Interviewer: Which surface does this 70-residue minibinder cover on its target, an SHSP domain-containing protein from Actinomycetes?

The target sequence is: MTLMRFDPFRDLDRLTEQAFGRGSRAMPMEAFRRGDEFVVALDVPGVDPADVDVTVEHNVVSVRARRRPLHADDDELVIDERPQGEFSRQLFLGDNLDSAKLSANVDRGVLTITVPVAESSKPRRVEIGRDTAERRTIETGSREPAHA

The starting binder is: SLMKKILRKLKKARRIAKKEFKKLVKKGEYTEKETELALEIGEFEYDEENDILFVYNPFSDGIEVIIIEN

A model of the two together, with the target as the first chain:
């Protein structure tokens, strides 16, 4: 099996559209880790926040956005290059991420999704328990305090 | 359901991507940490008919998808 890696200045747009549909071109994405959270930003220029839908089910985040034309039906259209209609992207989230605490915000044409790392996936210090004379006395003390 | 089909396809594609990433680490193209981060969040699609793997890889200029072809 030969691995191929494409440069952004080659045929990547055609292959990406074939694999992921038009969402990848309509909503370009970056993703990065910032401390204990992952951040995903998607460009959604000209999309009303009310027309953005972010849903999470199991390990998949589905992003749907609808860009509406600005022209009315009785306007005389001359140039029509803006992608219109509904676009979607689906993101897999690893088990180390707490999808229940996923948050999303749209600001200045950017949808920002933030997913924290799950608390169970963070290192933690475990306190070493000690059996104390007070606990042993309570456990056996039922015979002794009642003697009184 | 449709979401369970999507999840099944994504998990399969991600499993294939993990194997291919190990090959890329051996070639010196990625570190193990970079591949683990790319597997924690991303888009994965495997075209079984053409044996092509499509993976978003933020470490290749941060905006590109690595396409693996037989």

Designer: It covers the target strand around Phe92, nearby Phe38 and Val60, and the loop containing Gly94 and Asn96. The binder's first strand pairs with the target backbone while its first helix lies alongside. None of these binders has been made or tested, so all structures and binding effects are predictions.

Interviewer: The first variant combines M3G and N70D. Binder Met3 touches target Glu57, while the terminal Asn70 has no stable partner. Is that favourable for binding?

Designer: No, it is predicted to be unfavourable, and no reliable binding pose emerges. Glycine removes a contacting side chain and may fray the first helix, but the two changes cannot be separated.

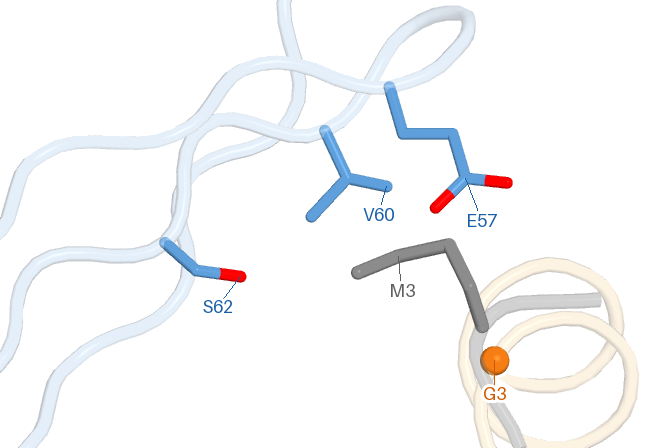
M3G near target Glu57, Val60 and Ser62, with the old side chain gray, the new residue orange and target residues blue. Here and below, any dashes link polar atoms that lie close in one sampled model; the description keeps to bonds found in a majority of the models.

Interviewer: Binder Lys11 rests on target Phe92, and Phe54, in the binder's second strand, meets target Leu15, Ala19 and Phe20. Do K11L and F54W weaken binding?

Designer: Yes, predicted binding is weaker, and the binder's placement becomes uncertain. Tryptophan may be too bulky, or leucine may suit that helix position less well than lysine.

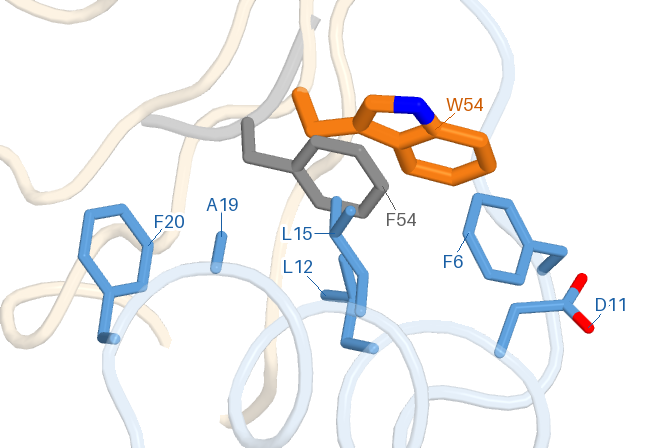
F54W with target Leu15, Ala19 and Phe20.

Interviewer: Glu40, in the binder's second helix, touches target Phe38 and hydrogen-bonds to Asn96 and, through its backbone, Gly94. Binder Ile66 has no regular contact. With E40Q and I66H, does it bind less well?

Designer: Yes, less well in the prediction, with no dependable pose. Either the lost charge or a polar histidine in the third strand could be responsible.

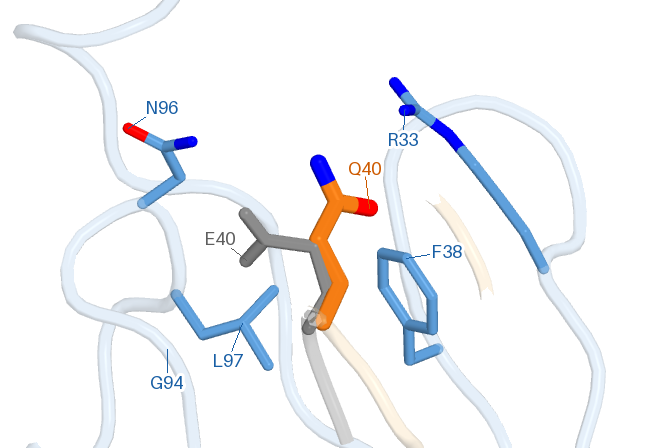
E40Q with target Arg33, Phe38 and Asn96.

Interviewer: Glu45, in the binder's first strand, lies against target Phe20. Would binding be better or worse after E45D?

Designer: Worse, apparently, and the modelled complex is uncertain. Aspartate keeps the charge, so its shorter reach or lower preference for strands may matter.

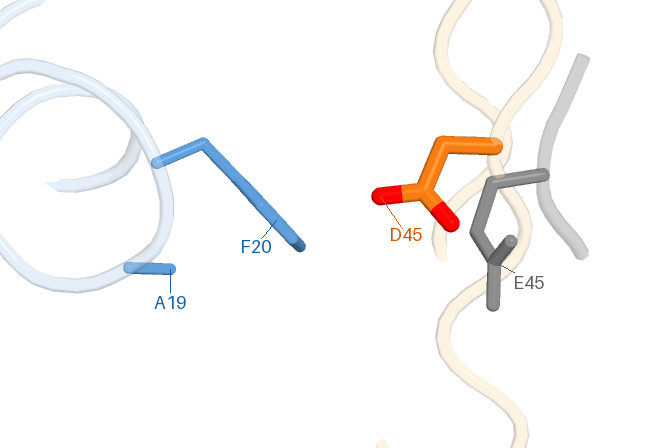
E45D beside target Ala19 and Phe20.

Interviewer: In the binder's helices, Leu24 contacts target Leu3 and Leu37 grazes target Phe38. What is expected from L24I with L37Q?

Designer: Binding is likely impaired, with no trustworthy pose to inspect. Isoleucine favours helices less than leucine does, and glutamine removes hydrophobic surface, so either might disturb the packing.

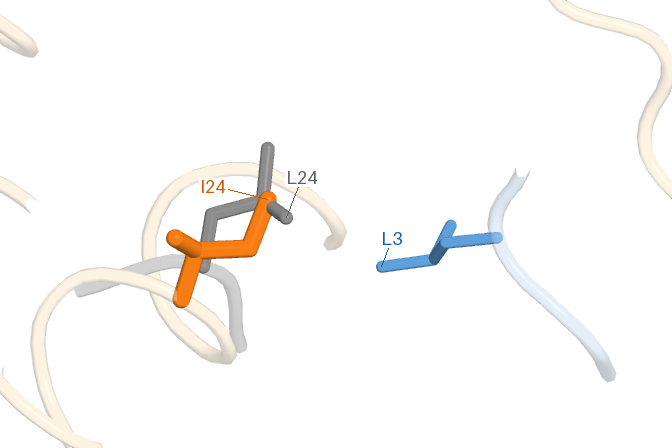
L24I beside target Leu3.

Interviewer: Ile68, in the binder's third strand, has no consistent target contact. Does I68Y give better affinity than the reference, still the starting design?

Designer: Yes, far better predicted affinity, and this becomes the reference. Tyr68 has no consistent contact either, but the pose shifts. Binder Ile41 gains target Leu97, while binder Phe44 gains target Val60 and a backbone hydrogen bond to Gln90. The effect seems indirect, perhaps through better seating of the first strand.

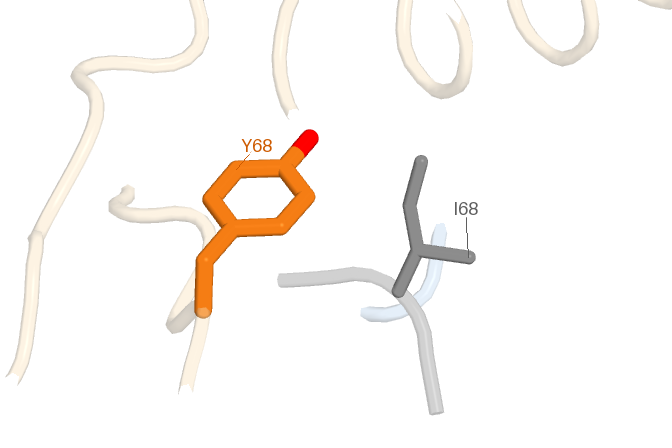
I68Y, with no target residue near enough to draw.

Interviewer: Binder Met3 now touches target Glu57 and Val60, and binder Glu45 touches target Ala19 and Phe20. Are M3Q and E45R favourable together?

Designer: No, strongly unfavourable by prediction. In a shifted pose, Gln3 hydrogen-bonds to target Glu57 but loses Val60, and Arg45 bonds to the backbone of target Ala19. The new hydrogen bonds may not repay the lost hydrophobic contact or the charge reversal near target Arg89.

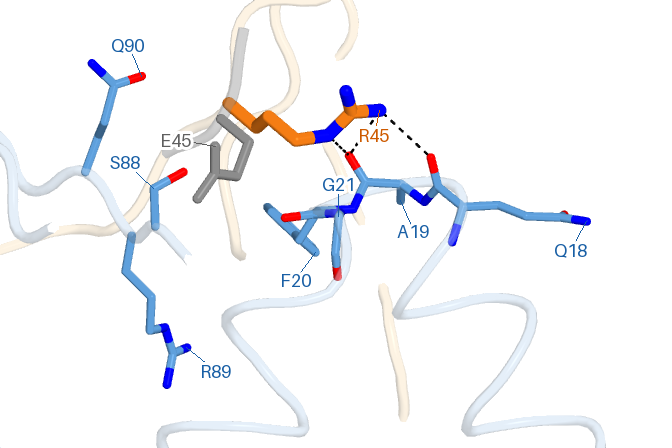
E45R with target Ala19, Phe20 and Arg89.

Interviewer: Phe59, in the binder's second strand, has no lasting target contact. Does F59K make a weaker binder?

Designer: No, predicted binding is essentially unchanged, and the reference stays. Binder Tyr56 picks up target Phe20, but Lys59 finds no partner, which may explain why so different a side chain is tolerated.

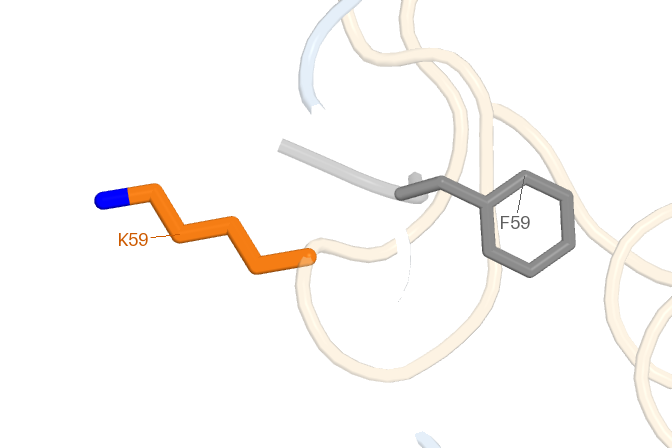
F59K, with no target residue in drawing range.

Interviewer: Binder Glu20 has no stable target partner, and binder Gly42 pairs with the backbone of target Phe92. Better or worse after E20Y and G42A?

Designer: Better, the prediction says, and both are carried forward. Ala42 keeps the backbone bond, and Tyr20 has no regular contact here. The pose shifts, with binder Arg14 bonding to the backbone of target Leu93 and binder Ile41 trading target Leu97 for Leu91. Alanine may stiffen the strand, though neither change is isolated.

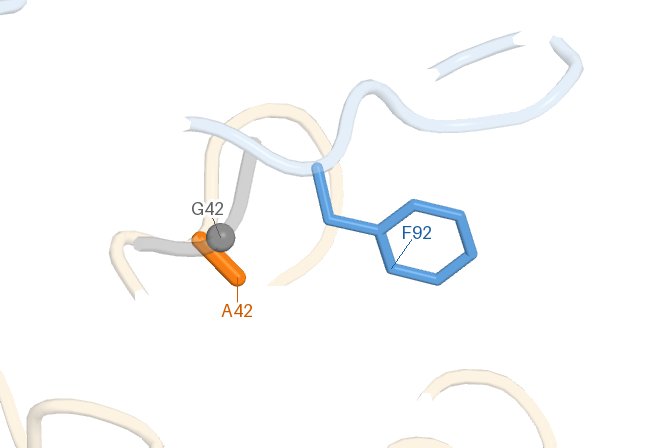
G42A beside target Phe92.

Interviewer: Binder Glu40 still engages target Phe38, Gly94 and Asn96. What is the expected outcome of E40Y alone?

Designer: Likely much impaired relative to the reference. The binder adopts a different pose, in which Tyr40 has no persistent contact. Glutamate's hold on the target loop may help position this version of the binder.

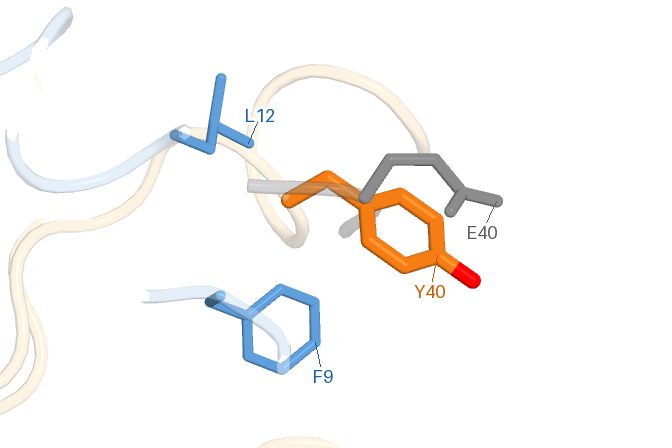
E40Y with target Phe9 and Leu12.

Interviewer: Binder Arg14 touches target Phe92, bonds to Leu93 and forms a salt bridge with Asp95. Binder Ile63 contacts target Phe20. Does a variant with R14E and I63P bind less well?

Designer: Yes, it is predicted to bind far less well, with no credible pose. Glutamate could repel target Asp95, and proline could disrupt the binder's third strand. Either might suffice.

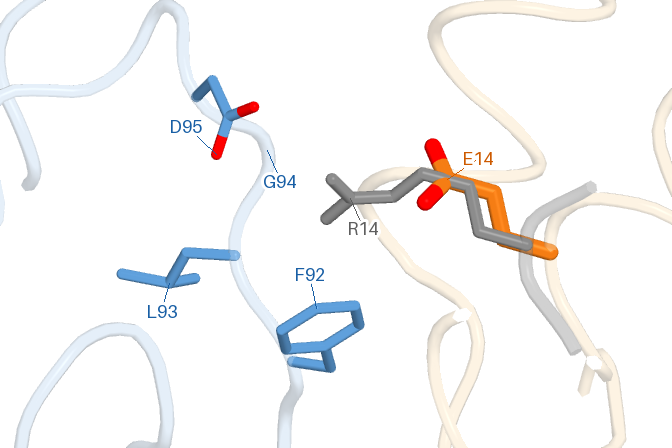
R14E with target Phe92, Leu93 and Asp95.

Interviewer: Now E40Y comes with F54V, replacing both the glutamate at the target loop and the ring against target Leu15, Ala19 and Phe20. Is affinity better than the reference's?

Designer: Yes, computed affinity is better, and both changes are kept. Tyr40 retains the backbone bond to target Gly94, hydrogen-bonds to Arg33, and lies against Arg33, Phe38 and Leu97. Val54 gives up the old ring's contacts. Since E40Y alone does badly on the same reference, the smaller residue at 54 may permit a pose that accommodates tyrosine. What F54V does alone is unknown.

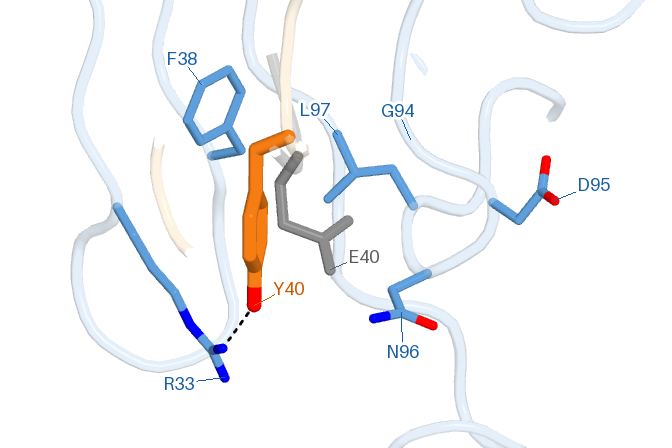
E40Y among target Arg33, Phe38, Gly94 and Leu97.

Interviewer: Binder Ala17, in the first helix, has no regular target contact, and binder Ile63 now just brushes target Phe6. Are A17L and I63N favourable?

Designer: Neutral in the prediction, so neither is kept. Neither new side chain engages the target consistently, suggesting little is at stake here.

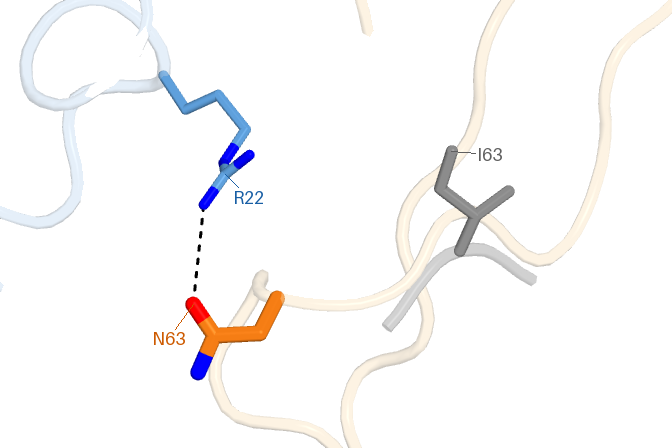
I63N near target Arg22.

Interviewer: Pro58, in the binder's second strand, lacks a steady partner, and Ile63 still only skims target Phe6. Do P58F and I63E weaken binding?

Designer: No, they are predicted to strengthen it, giving a new reference. Phe58 settles against target Met29, while Glu63 grazes target Arg22. An aromatic ring against methionine is a plausible gain, but charge attraction or removing proline from a strand could also contribute.

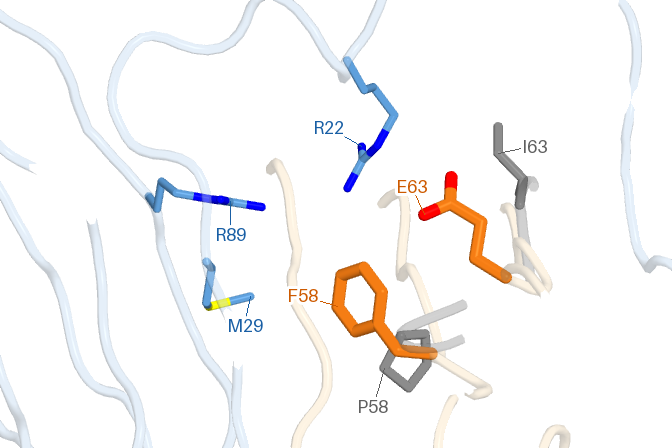
P58F and I63E with target Arg22, Met29 and Arg89.

Interviewer: Binder Leu39 hardly reaches target Gly94. Binder Phe44 contacts target Val60, Gln90, Leu91 and Phe92, with a backbone bond to Gln90. With L39Y and F44H, does it bind less well?

Designer: Yes, modelled binding is far poorer, and the pose is unresolved. Histidine is probably too polar for that largely hydrophobic patch, although Tyr39 may share the blame.

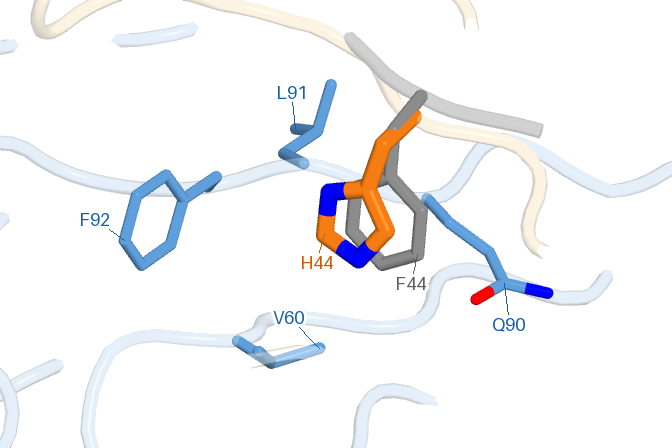
F44H with target Val60, Gln90, Leu91 and Phe92.

Interviewer: Binder Tyr40 now hydrogen-bonds to target Arg33 and Asn96 and lies against both, plus Phe38 and Leu97. Better or worse after Y40H?

Designer: Worse, according to the prediction. His40 keeps the hydrogen bonds but loses the packing against target Arg33, and binder Ile41 loses target Val40 as the pose shifts. In this setting, the larger ring seems to supply something that hydrogen bonds alone do not.

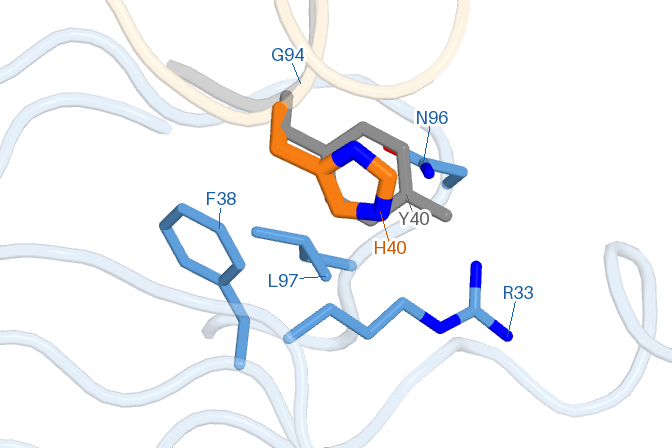
Y40H among target Arg33, Phe38, Asn96 and Leu97.

Interviewer: Binder Lys27, in the first helix, and Asp47, in the first strand, have no sustained target contacts. What is expected of K27R with D47E?

Designer: Binding is likely comparable to the reference, which stays. Both changes preserve charge and neither gains a partner, so the target probably meets much the same surface.

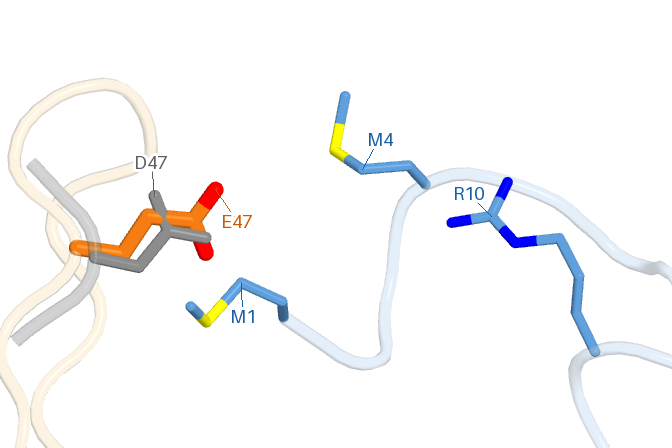
D47E with target Met1, Met4 and Arg10.

Interviewer: Which design is best overall?

Designer: The one carrying E20Y, E40Y, G42A, F54V, P58F, I63E and I68Y. It is predicted to bind far better than the start, with a confidently modelled interface.

Its sequence is: SLMKKILRKLKKARRIAKKYFKKLVKKGEYTEKETELALYIAEFEYDEENDILVVYNFFSDGEEVIIYEN

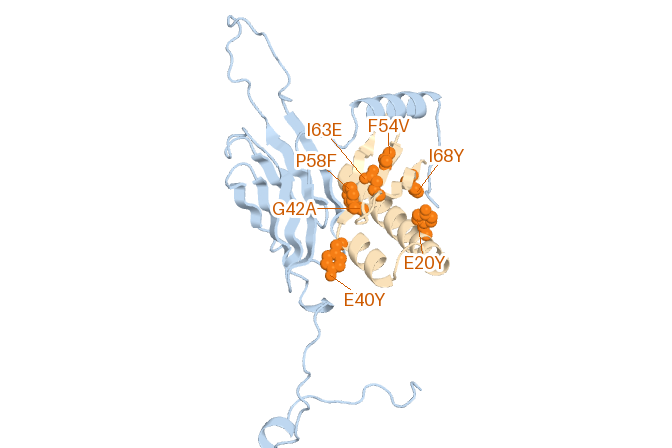
The final complex, with the target pale blue, the binder pale orange and side chains that differ from the start as orange spheres.

Interviewer: What does this target want from a binder?

Designer: The predictions favour a strand that pairs with the target backbone, binder Ala42 with target Phe92 and binder Phe44 with target Gln90. Hydrophobic side chains at binder positions 41 and 44 cover target Phe38, Val60 and Leu91 through Leu93, while the binder's Met3 and Leu10 add packing from the helix.

Around that core, they favour complementary charges, with binder Arg14 facing target Asp95 and binder Glu43 facing target Arg22, Arg25 and Arg89. Tyrosine at binder position 40 suits target Arg33 and Phe38 when valine accompanies it at 54. Binder Phe58, against target Met29, is favoured together with Glu63, and Tyr68 helps without a steady contact of its own.

They disfavour histidine at 40, aspartate at 45, and Tyr40 with Phe54 retained. Replacing Met3 with glycine or glutamine, reversing the charge at 14 or 45, putting proline at 63 and making 44 polar also look risky, though each of those warnings rests on paired changes.